Q: Which surface of the target, a DUF7668 domain-containing protein from Alphaproteobacteria, does this nanobody cover?

Target: MLTTDVETTIRRIIVAVSMGDYRSAFAEVGQSRCSAEDLSRAISDYGRAFSAPPFDDWDVVAVGNEVGREWSVRAPLWSQSEGGRSDLELRLTVVEVDGATSIELDDILVA

Starting nanobody: EVQLVESGGGLVQAGGSLRLSCVASGITIDDLLLAWYRQPPGNERDWVATIFGDSTYYADSVKGRFTVSRDNAKNTLYLQMNSLEPEDTATYYCWDNDTRIWGQGTLVTVSS

The two are predicted to dock like this:
């Protein structure tokens, strides 16, 4: 289960990406497999306006490994015109190493 | 107990300006993800603006007209609203993402 601090960070990443502020998104992650161009293209191709922050019974889907040190995370962007959760999502990996947590941005895609 | 209290609403003519305030108590706003929402009469609540760190974000319908800011010394979030339109008529709420609490709201009415 992800900590509250990590969940808040993921929400900041979602907001930044949704609004085209890729610099702020990258500042929140340890590394990214996506460029700003990749993110911009995915958002432009999707063609819907996104909003932030996500409201509440919607949750980030996180699947941990057996030792609880790595989580695969699916984080949908939020589109009010679609009634909330969109089909466009970020794929993230959260890793705990030596008591420190880092977040990797892996992909942006339609689920 | 964490509280958010909005103020500054009122009646204004189209083209006018208002500044809304949201005073926080029980928490310090310095690093929080804070937002303004609005609920037009008879409609769902809509996102307006978000601030976290030094970053600000706006809904397309208010870009260039509204500015969100904070004053850490007064523990207060602001929304400066310029070039108001009748479509901006709504109850405005501030929201804190960490505690997930809402303020009680302040009504803005924009007359033509």
């Amino acid at each position: 289960m992800l900590t509250t601090d990590v969940e808040t960070t993921i929400r900041r990443i979602i907001v930044a990406v949704s609004m085209g502020d890729y610099r702020s998104a990258f500042a929140e992650v340890g590394q990214s497999r996506c460029s700003a161009e990749d993110l911009s293209r995915a958002i432009s191709d999707y063609g819907r306006a996104f909003s932030a922050p996500p409201f509440d019974d919607w949750d980030v889907v996180a699947v941990g490994n057996e030792v609880g040190r790595e989580w695969s995370v699916r984080a949908p962007l939020w589109s009010q015109s679609e009634g909330g959760r969109s089909d466009l999502e970020l794929r993230l990996t959260v890793v705990e190493v030596d008591g420190a947590t880092s977040i990797e941005l892996d992909d942006i895609l339609v689920a | 107990e964490v509280q958010l209290v909005e103020s500054g609403g009122g009646l204004v003519q189209a083209g006018g300006s208002l500044r809304l305030s949201c005073v926080a108590s029980g928490i310090t706003i310095d690093d929080l993800l804070l937002a303004w929402y609005r609920q037009p009469p008879g409609n769902e609540r809509d996102w307006v603006a978000t601030i976290f760190g030094d970053s600000t974000y706006y809904a397309d319908s208010v870009k260039g007209r509204f500015t969100v800011s904070r004053d850490n010394a007064k523990n207060t979030l602001y929304l400066q609203m310029n070039s108001l339109e009748p479509e901006d008529t709504a109850t405005y709420y501030c929201w804190d993402n960490d505690t997930r609490i809402w303020g009680q709201g302040t009504l803005v009415t924009v007359s033509s």

A: The site spans a helical face near the N-terminus and the loops beside it. All structures here are models, and every binding outcome is predicted from them rather than measured. Numbering runs sequentially along each chain, without an antibody scheme.

Q: The starting nanobody is the parent, and mutations always refer to the binder. What about D31W+Y57Q+N97H+D98H, spread over all three CDR loops?

A: The parent has no reliable placement on the target, so its residues have no known contacts. This mutant is a poorer predicted binder, and its position is uncertain too.

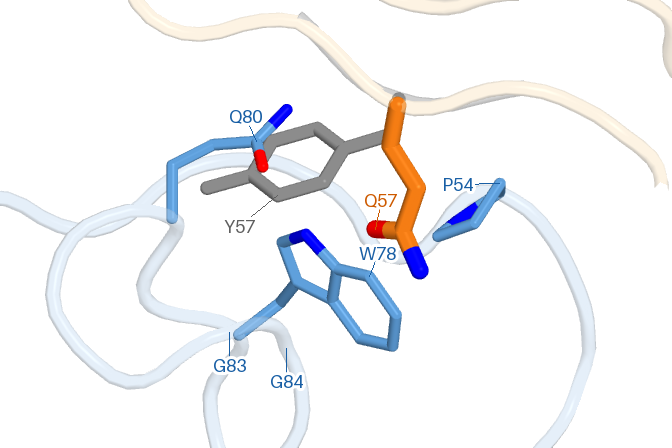
Y57Q with target P54, W78 and Q80, showing the old side chain in gray, the new in orange and target residues in blue. Here and below, any dashes link polar atoms that lie close in one sampled model; the discussion ignores those that don't recur across predictions.

Q: And F52Q+S55T+Y57H in CDR2, together with R100H in CDR3?

A: The predicted effect is negative. Two aromatic residues and a positive charge are replaced, but without a dependable complex the loss cannot be traced to any of them.

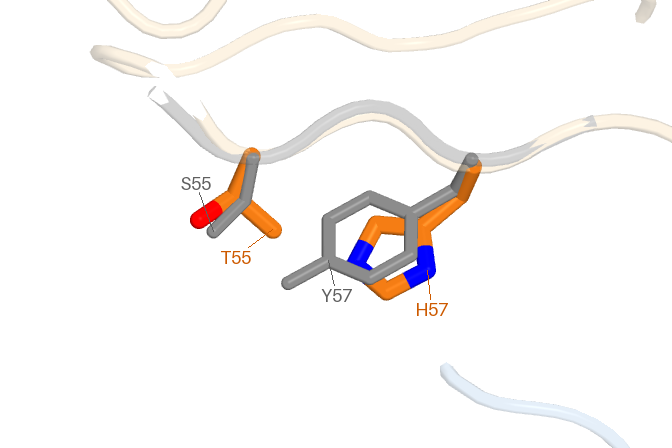
Y57H and S55T, with no target residue near enough to draw.

Q: How does L33R+T50F+Y57L+N97G fare?

A: The calculation disfavors it. It adds a charge in CDR1, moves aromatic bulk within CDR2 and strips a side chain from CDR3, yet yields no trustworthy fit.

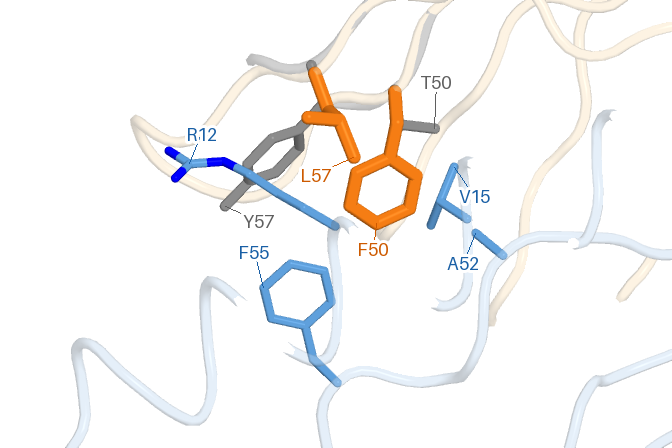
Y57L and T50F with target R12, V15, A52 and F55.

Q: What about S55F+D98T, adding a ring to CDR2 and removing a charge from CDR3?

A: It is expected to be a weaker binder. Its placement stays unresolved, so contacts offer no explanation.

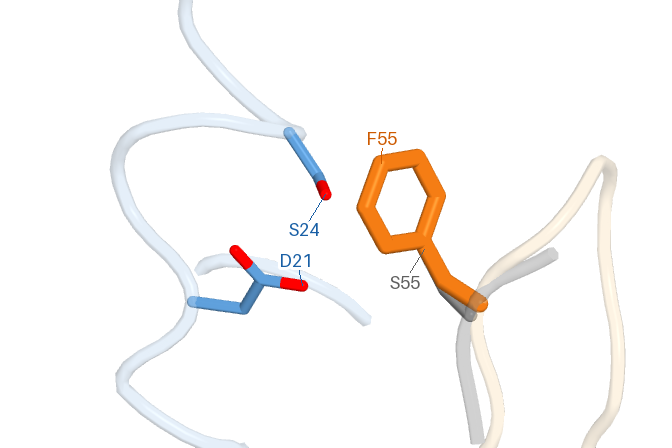
S55F with target D21 and S24.

Q: What happens with L33V+S55G+N97D+R100G?

A: The set is predicted to impair binding. Three side chains shrink and an acid is added, with no credible binding mode to separate their effects.

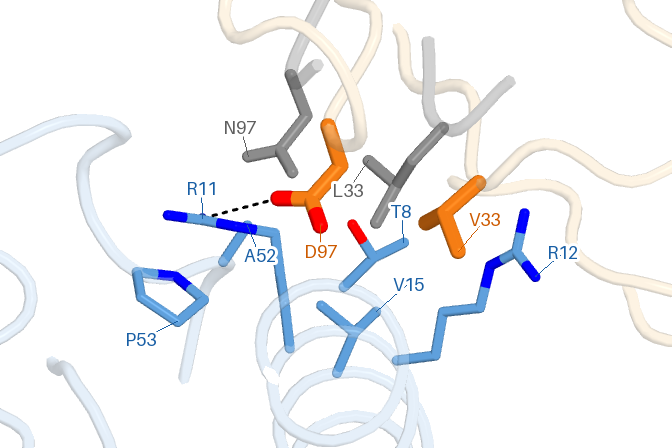
N97D and L33V with target T8, R11, R12 and V15.

Q: Y57F+D98Y removes a hydroxyl in CDR2 and turns a CDR3 acid into an aromatic residue. What follows?

A: A poorer predicted binder, again without a settled position on the target.

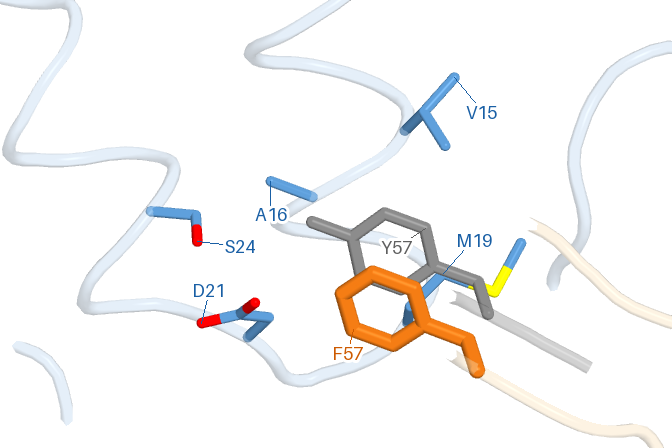
Y57F with target V15, A16, M19 and D21.

Q: What does D31N do alone in CDR1?

A: Its predicted effect is negative. The amide keeps aspartate's size without its charge, but the model is too uncertain to show why that matters here.

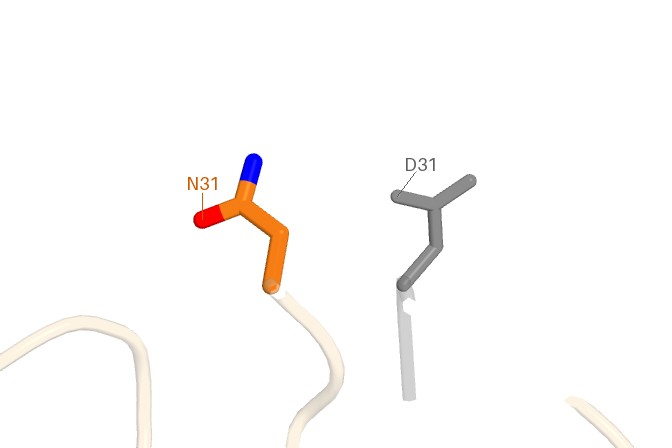
D31N, with no target residue within drawing range.

Q: And S55F by itself?

A: It is disfavored by the calculation. Phenylalanine is bulkier than serine and lacks its hydroxyl, though no reliable contacts tie either change to the result.

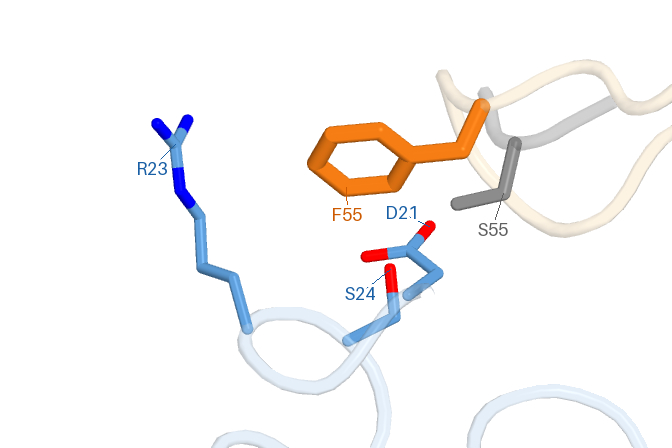
S55F with target D21, R23 and S24.

Q: What if CDR2 takes F52P+S55R+Y57I+Y58K?

A: This mutant, with fewer rings and more positive charge, is expected to bind more weakly. It remains unplaced, and the starting sequence is still the parent.

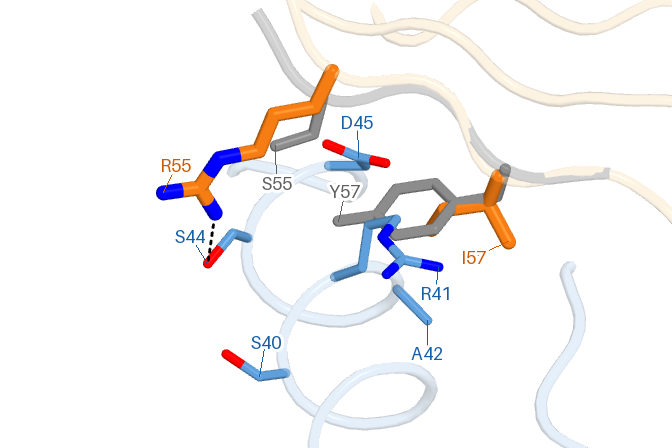
Y57I and S55R with target S40, R41, S44 and D45.

Q: How about L33M+T50M+F52P+T99L, which involves every CDR?

A: It is a better predicted binder and becomes the parent, now with a defined placement. Binder M33 lies against target R11, R12 and W58, binder M50 against target V15 and A52, and binder P52 against target R12. Binder L99 has no consistent partner. Methionine and proline may suit the hydrocarbon stems of the arginines, but no single mutation can be credited.

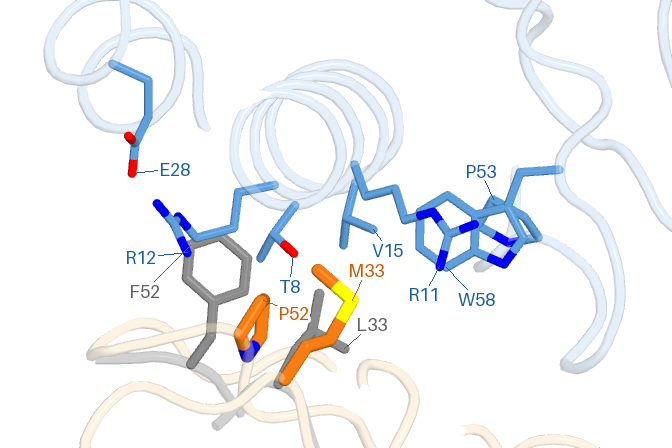
L33M and F52P with target R11, R12, V15 and W58.

Q: Binder G53 in CDR2 only grazes target R12. What does G53D do?

A: It is predicted to impair binding. The aspartate rests against R12 but also comes close to target E28, and repulsion between the acids may outweigh that contact. Binder Y37 gains a hydrogen bond to the backbone of target P53, while binder R100 loses one to the backbone of target D56.

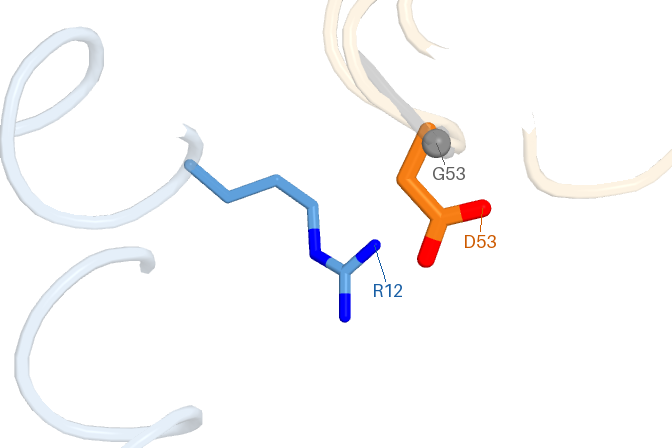
G53D with target R12.

Q: Consider D31G+S55T+N97M+D98S. In the parent, D31 brushes target R12, S55 hydrogen-bonds to target S24, N97 leans on target W58, and D98 hydrogen-bonds to target T8.

A: Predicted binding is about the same, and the parent stays. Binder G31 skims target T8, T55 skims target D21 and S24, and S98 has no lasting contact. Binder M97 meets target P53 and binder M50 reaches target M19, while binder P52 leaves target R12 and binder R100 loses its backbone bond. New nonpolar contacts may offset the lost ones.

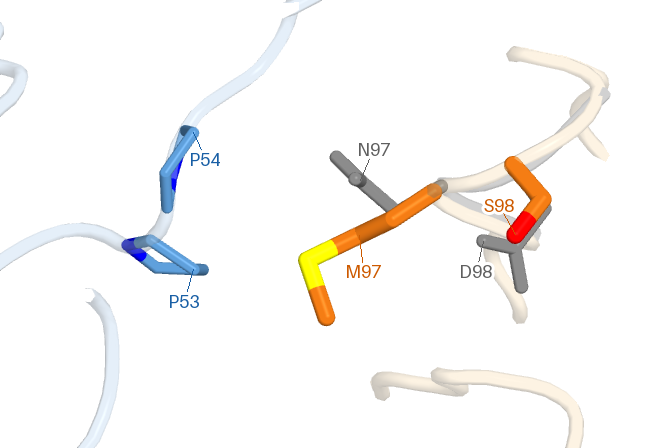
N97M and D98S with target P53 and P54.

Q: Binder S55 bonds to target S24, while binder Y57 covers target V15, A16, M19 and D21 and hydrogen-bonds to D21. What of S55D+Y57T?

A: It is expected to be a far weaker binder, and it can no longer be placed reliably. Threonine is probably too small to cover the tyrosine's patch, and the new acid could be repelled by target D21. Either or both may be responsible.

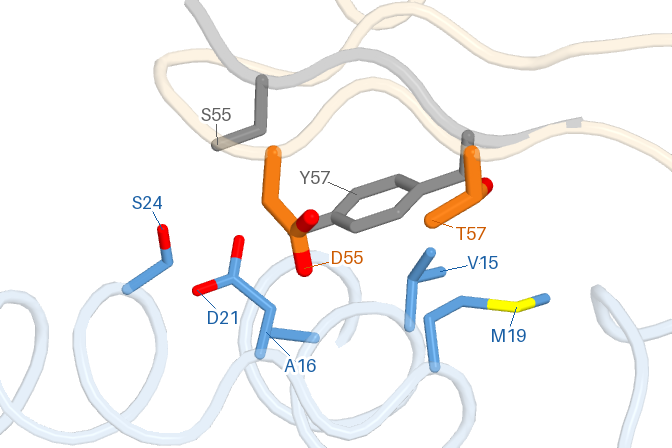
Y57T and S55D with target V15, A16, M19, D21 and S24.

Q: Binder N97 in CDR3 rests against target W58. What is the effect of N97D?

A: The predicted effect is strongly positive, and this is the new parent. D97 lies against target R11, forms a salt bridge with it and makes a backbone hydrogen bond to target T8. Binder D31 gains a backbone hydrogen bond to target R12, binder S55 bonds to target D21, and binder R100 trades its bond to target D56 for a salt bridge with target E7. Binder M33 leaves target W58.

Aspartate is nearly the same shape as asparagine, so pairing its charge with R11 is the likely cause. The same mutation appeared in a disfavored combination on the starting sequence, so its value probably depends on the surrounding residues.

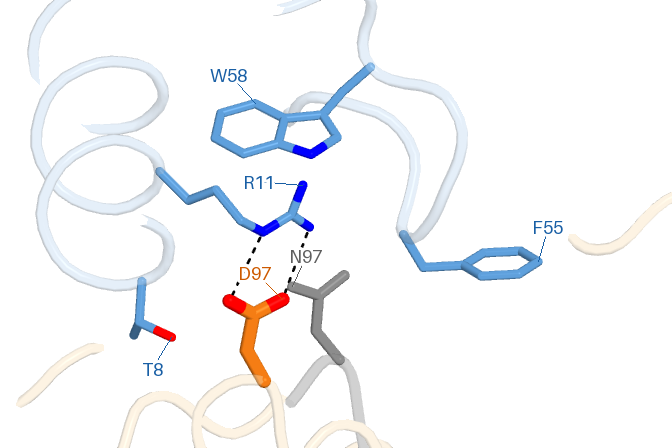
N97D with target T8, R11, F55 and W58.

Q: Binder M50 touches target V15 and A52, and binder R100 pairs with target E7 while sitting near the like charge of target R11. How does M50I+R100D do?

A: The calculation disfavors it. I50 keeps only V15, and D100 makes glancing contact with target F55 and D56. Binder M33 regains target W58, but binder S55 loses its bond to target D21 and binder Y57 slips off target A16. Losing the E7 salt bridge plausibly costs more than relieving the repulsion returns, though the two mutations are not separated.

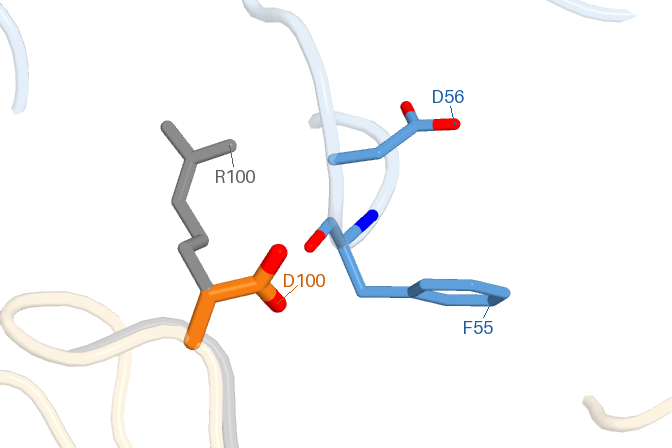
R100D with target F55 and D56.

Q: What about D31E+Y57F+D97G+R100H? In the parent, D31 has a backbone bond to target R12, Y57 covers the patch around target M19 and bonds to D21, and D97 and R100 pair with target R11 and E7.

A: It is a much poorer predicted binder, with no dependable placement. The hydroxyl that bonded to D21 is gone, along with both salt-bridging side chains. Those losses together probably explain the drop, but their shares are unknown.

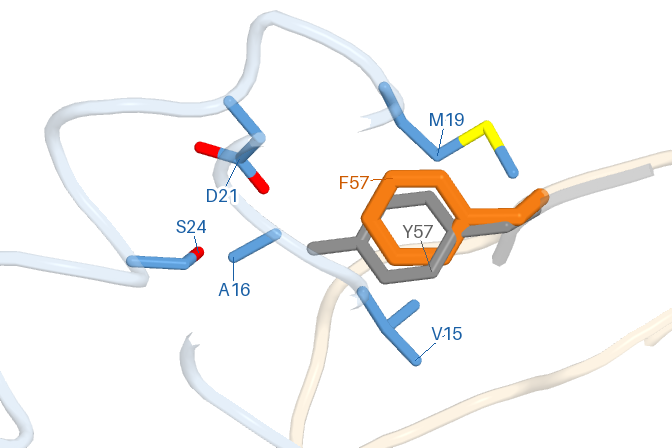
Y57F with target V15, A16, M19, D21 and S24.

Q: Binder D31 bonds through its backbone to target R12, and binder M50 contacts target V15 and A52. What comes of D31N+M50T, which restores the original threonine?

A: The pair is predicted to improve binding and is carried forward. N31 keeps the backbone bond, T50 only brushes target A52, and binder framework residue D60 now meets target Q80. These contacts do not clearly explain the gain. D31N alone was disfavored in the starting sequence, and neither mutation is isolated in this parent.

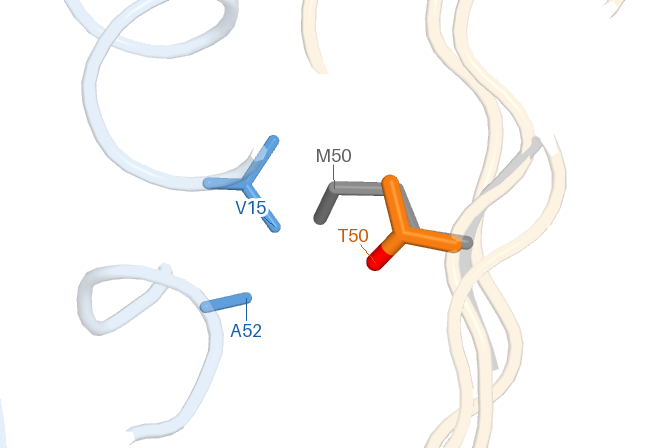
M50T with target V15 and A52.

Q: Binder D97 forms its salt bridge with target R11, while binder D98 now only skims target T4, T8 and R12. What does D97Q+D98R give?

A: It is expected to be a much weaker binder. Q97 still touches R11 but cannot pair charges with it. R98 forms a salt bridge with target D5 and lies against T8, while binder N31 loses its bond to target R12 and binder D60 leaves target Q80. The new salt bridge apparently cannot replace the old, and an added arginine may also suit the surface near R11 and R12 poorly.

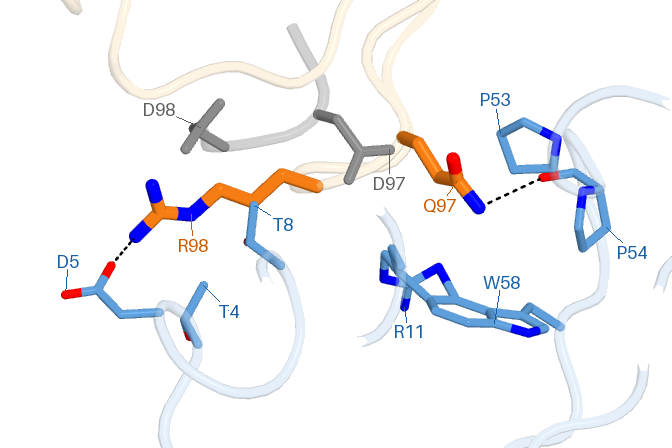
D97Q and D98R with target T4, D5, T8 and R11.

Q: Which design is best overall?

A: The one carrying D31N+L33M+F52P+N97D+T99L, with position 50 back at threonine. It is a far better predicted binder than the start, and its modeled interface is well defined.

Final nanobody: EVQLVESGGGLVQAGGSLRLSCVASGITIDNLMLAWYRQPPGNERDWVATIPGDSTYYADSVKGRFTVSRDNAKNTLYLQMNSLEPEDTATYYCWDDDLRIWGQGTLVTVSS

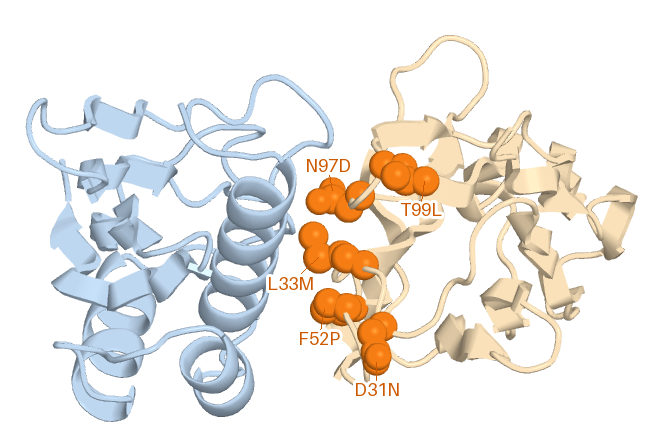
The whole final complex, with the target pale blue, the binder pale orange and side chains that differ from the start as orange spheres.

Q: What does this target want from a binder?

A: The predictions favor an acid at binder position 97 facing target R11, the clearest gain from a single mutation. They also favor keeping binder R100 opposite target E7, tyrosine at 57 to cover target V15, A16 and M19 and bond to D21, and a small hydroxyl side chain at 55 for target D21 and S24. The evidence for these three comes largely from combined mutations.

In the best model, nonpolar binder M33 lies along target R11 and R12, and binder P52 and the backbone of N31 also meet R12. Aromatic side chains cover the target's loops: binder Y37, W95 and W102 contact target F55, and binder W47 contacts target M19, S51 and A52. Binder D60 touches target Q80. None of these aromatic residues, nor D60, was varied. Binder position 50 does not appear to need a large side chain.

The predictions argue against an acid at binder position 53, near target E28, and against combinations that remove the charge at 97 or 100, or shrink Y57 while putting an acid at 55.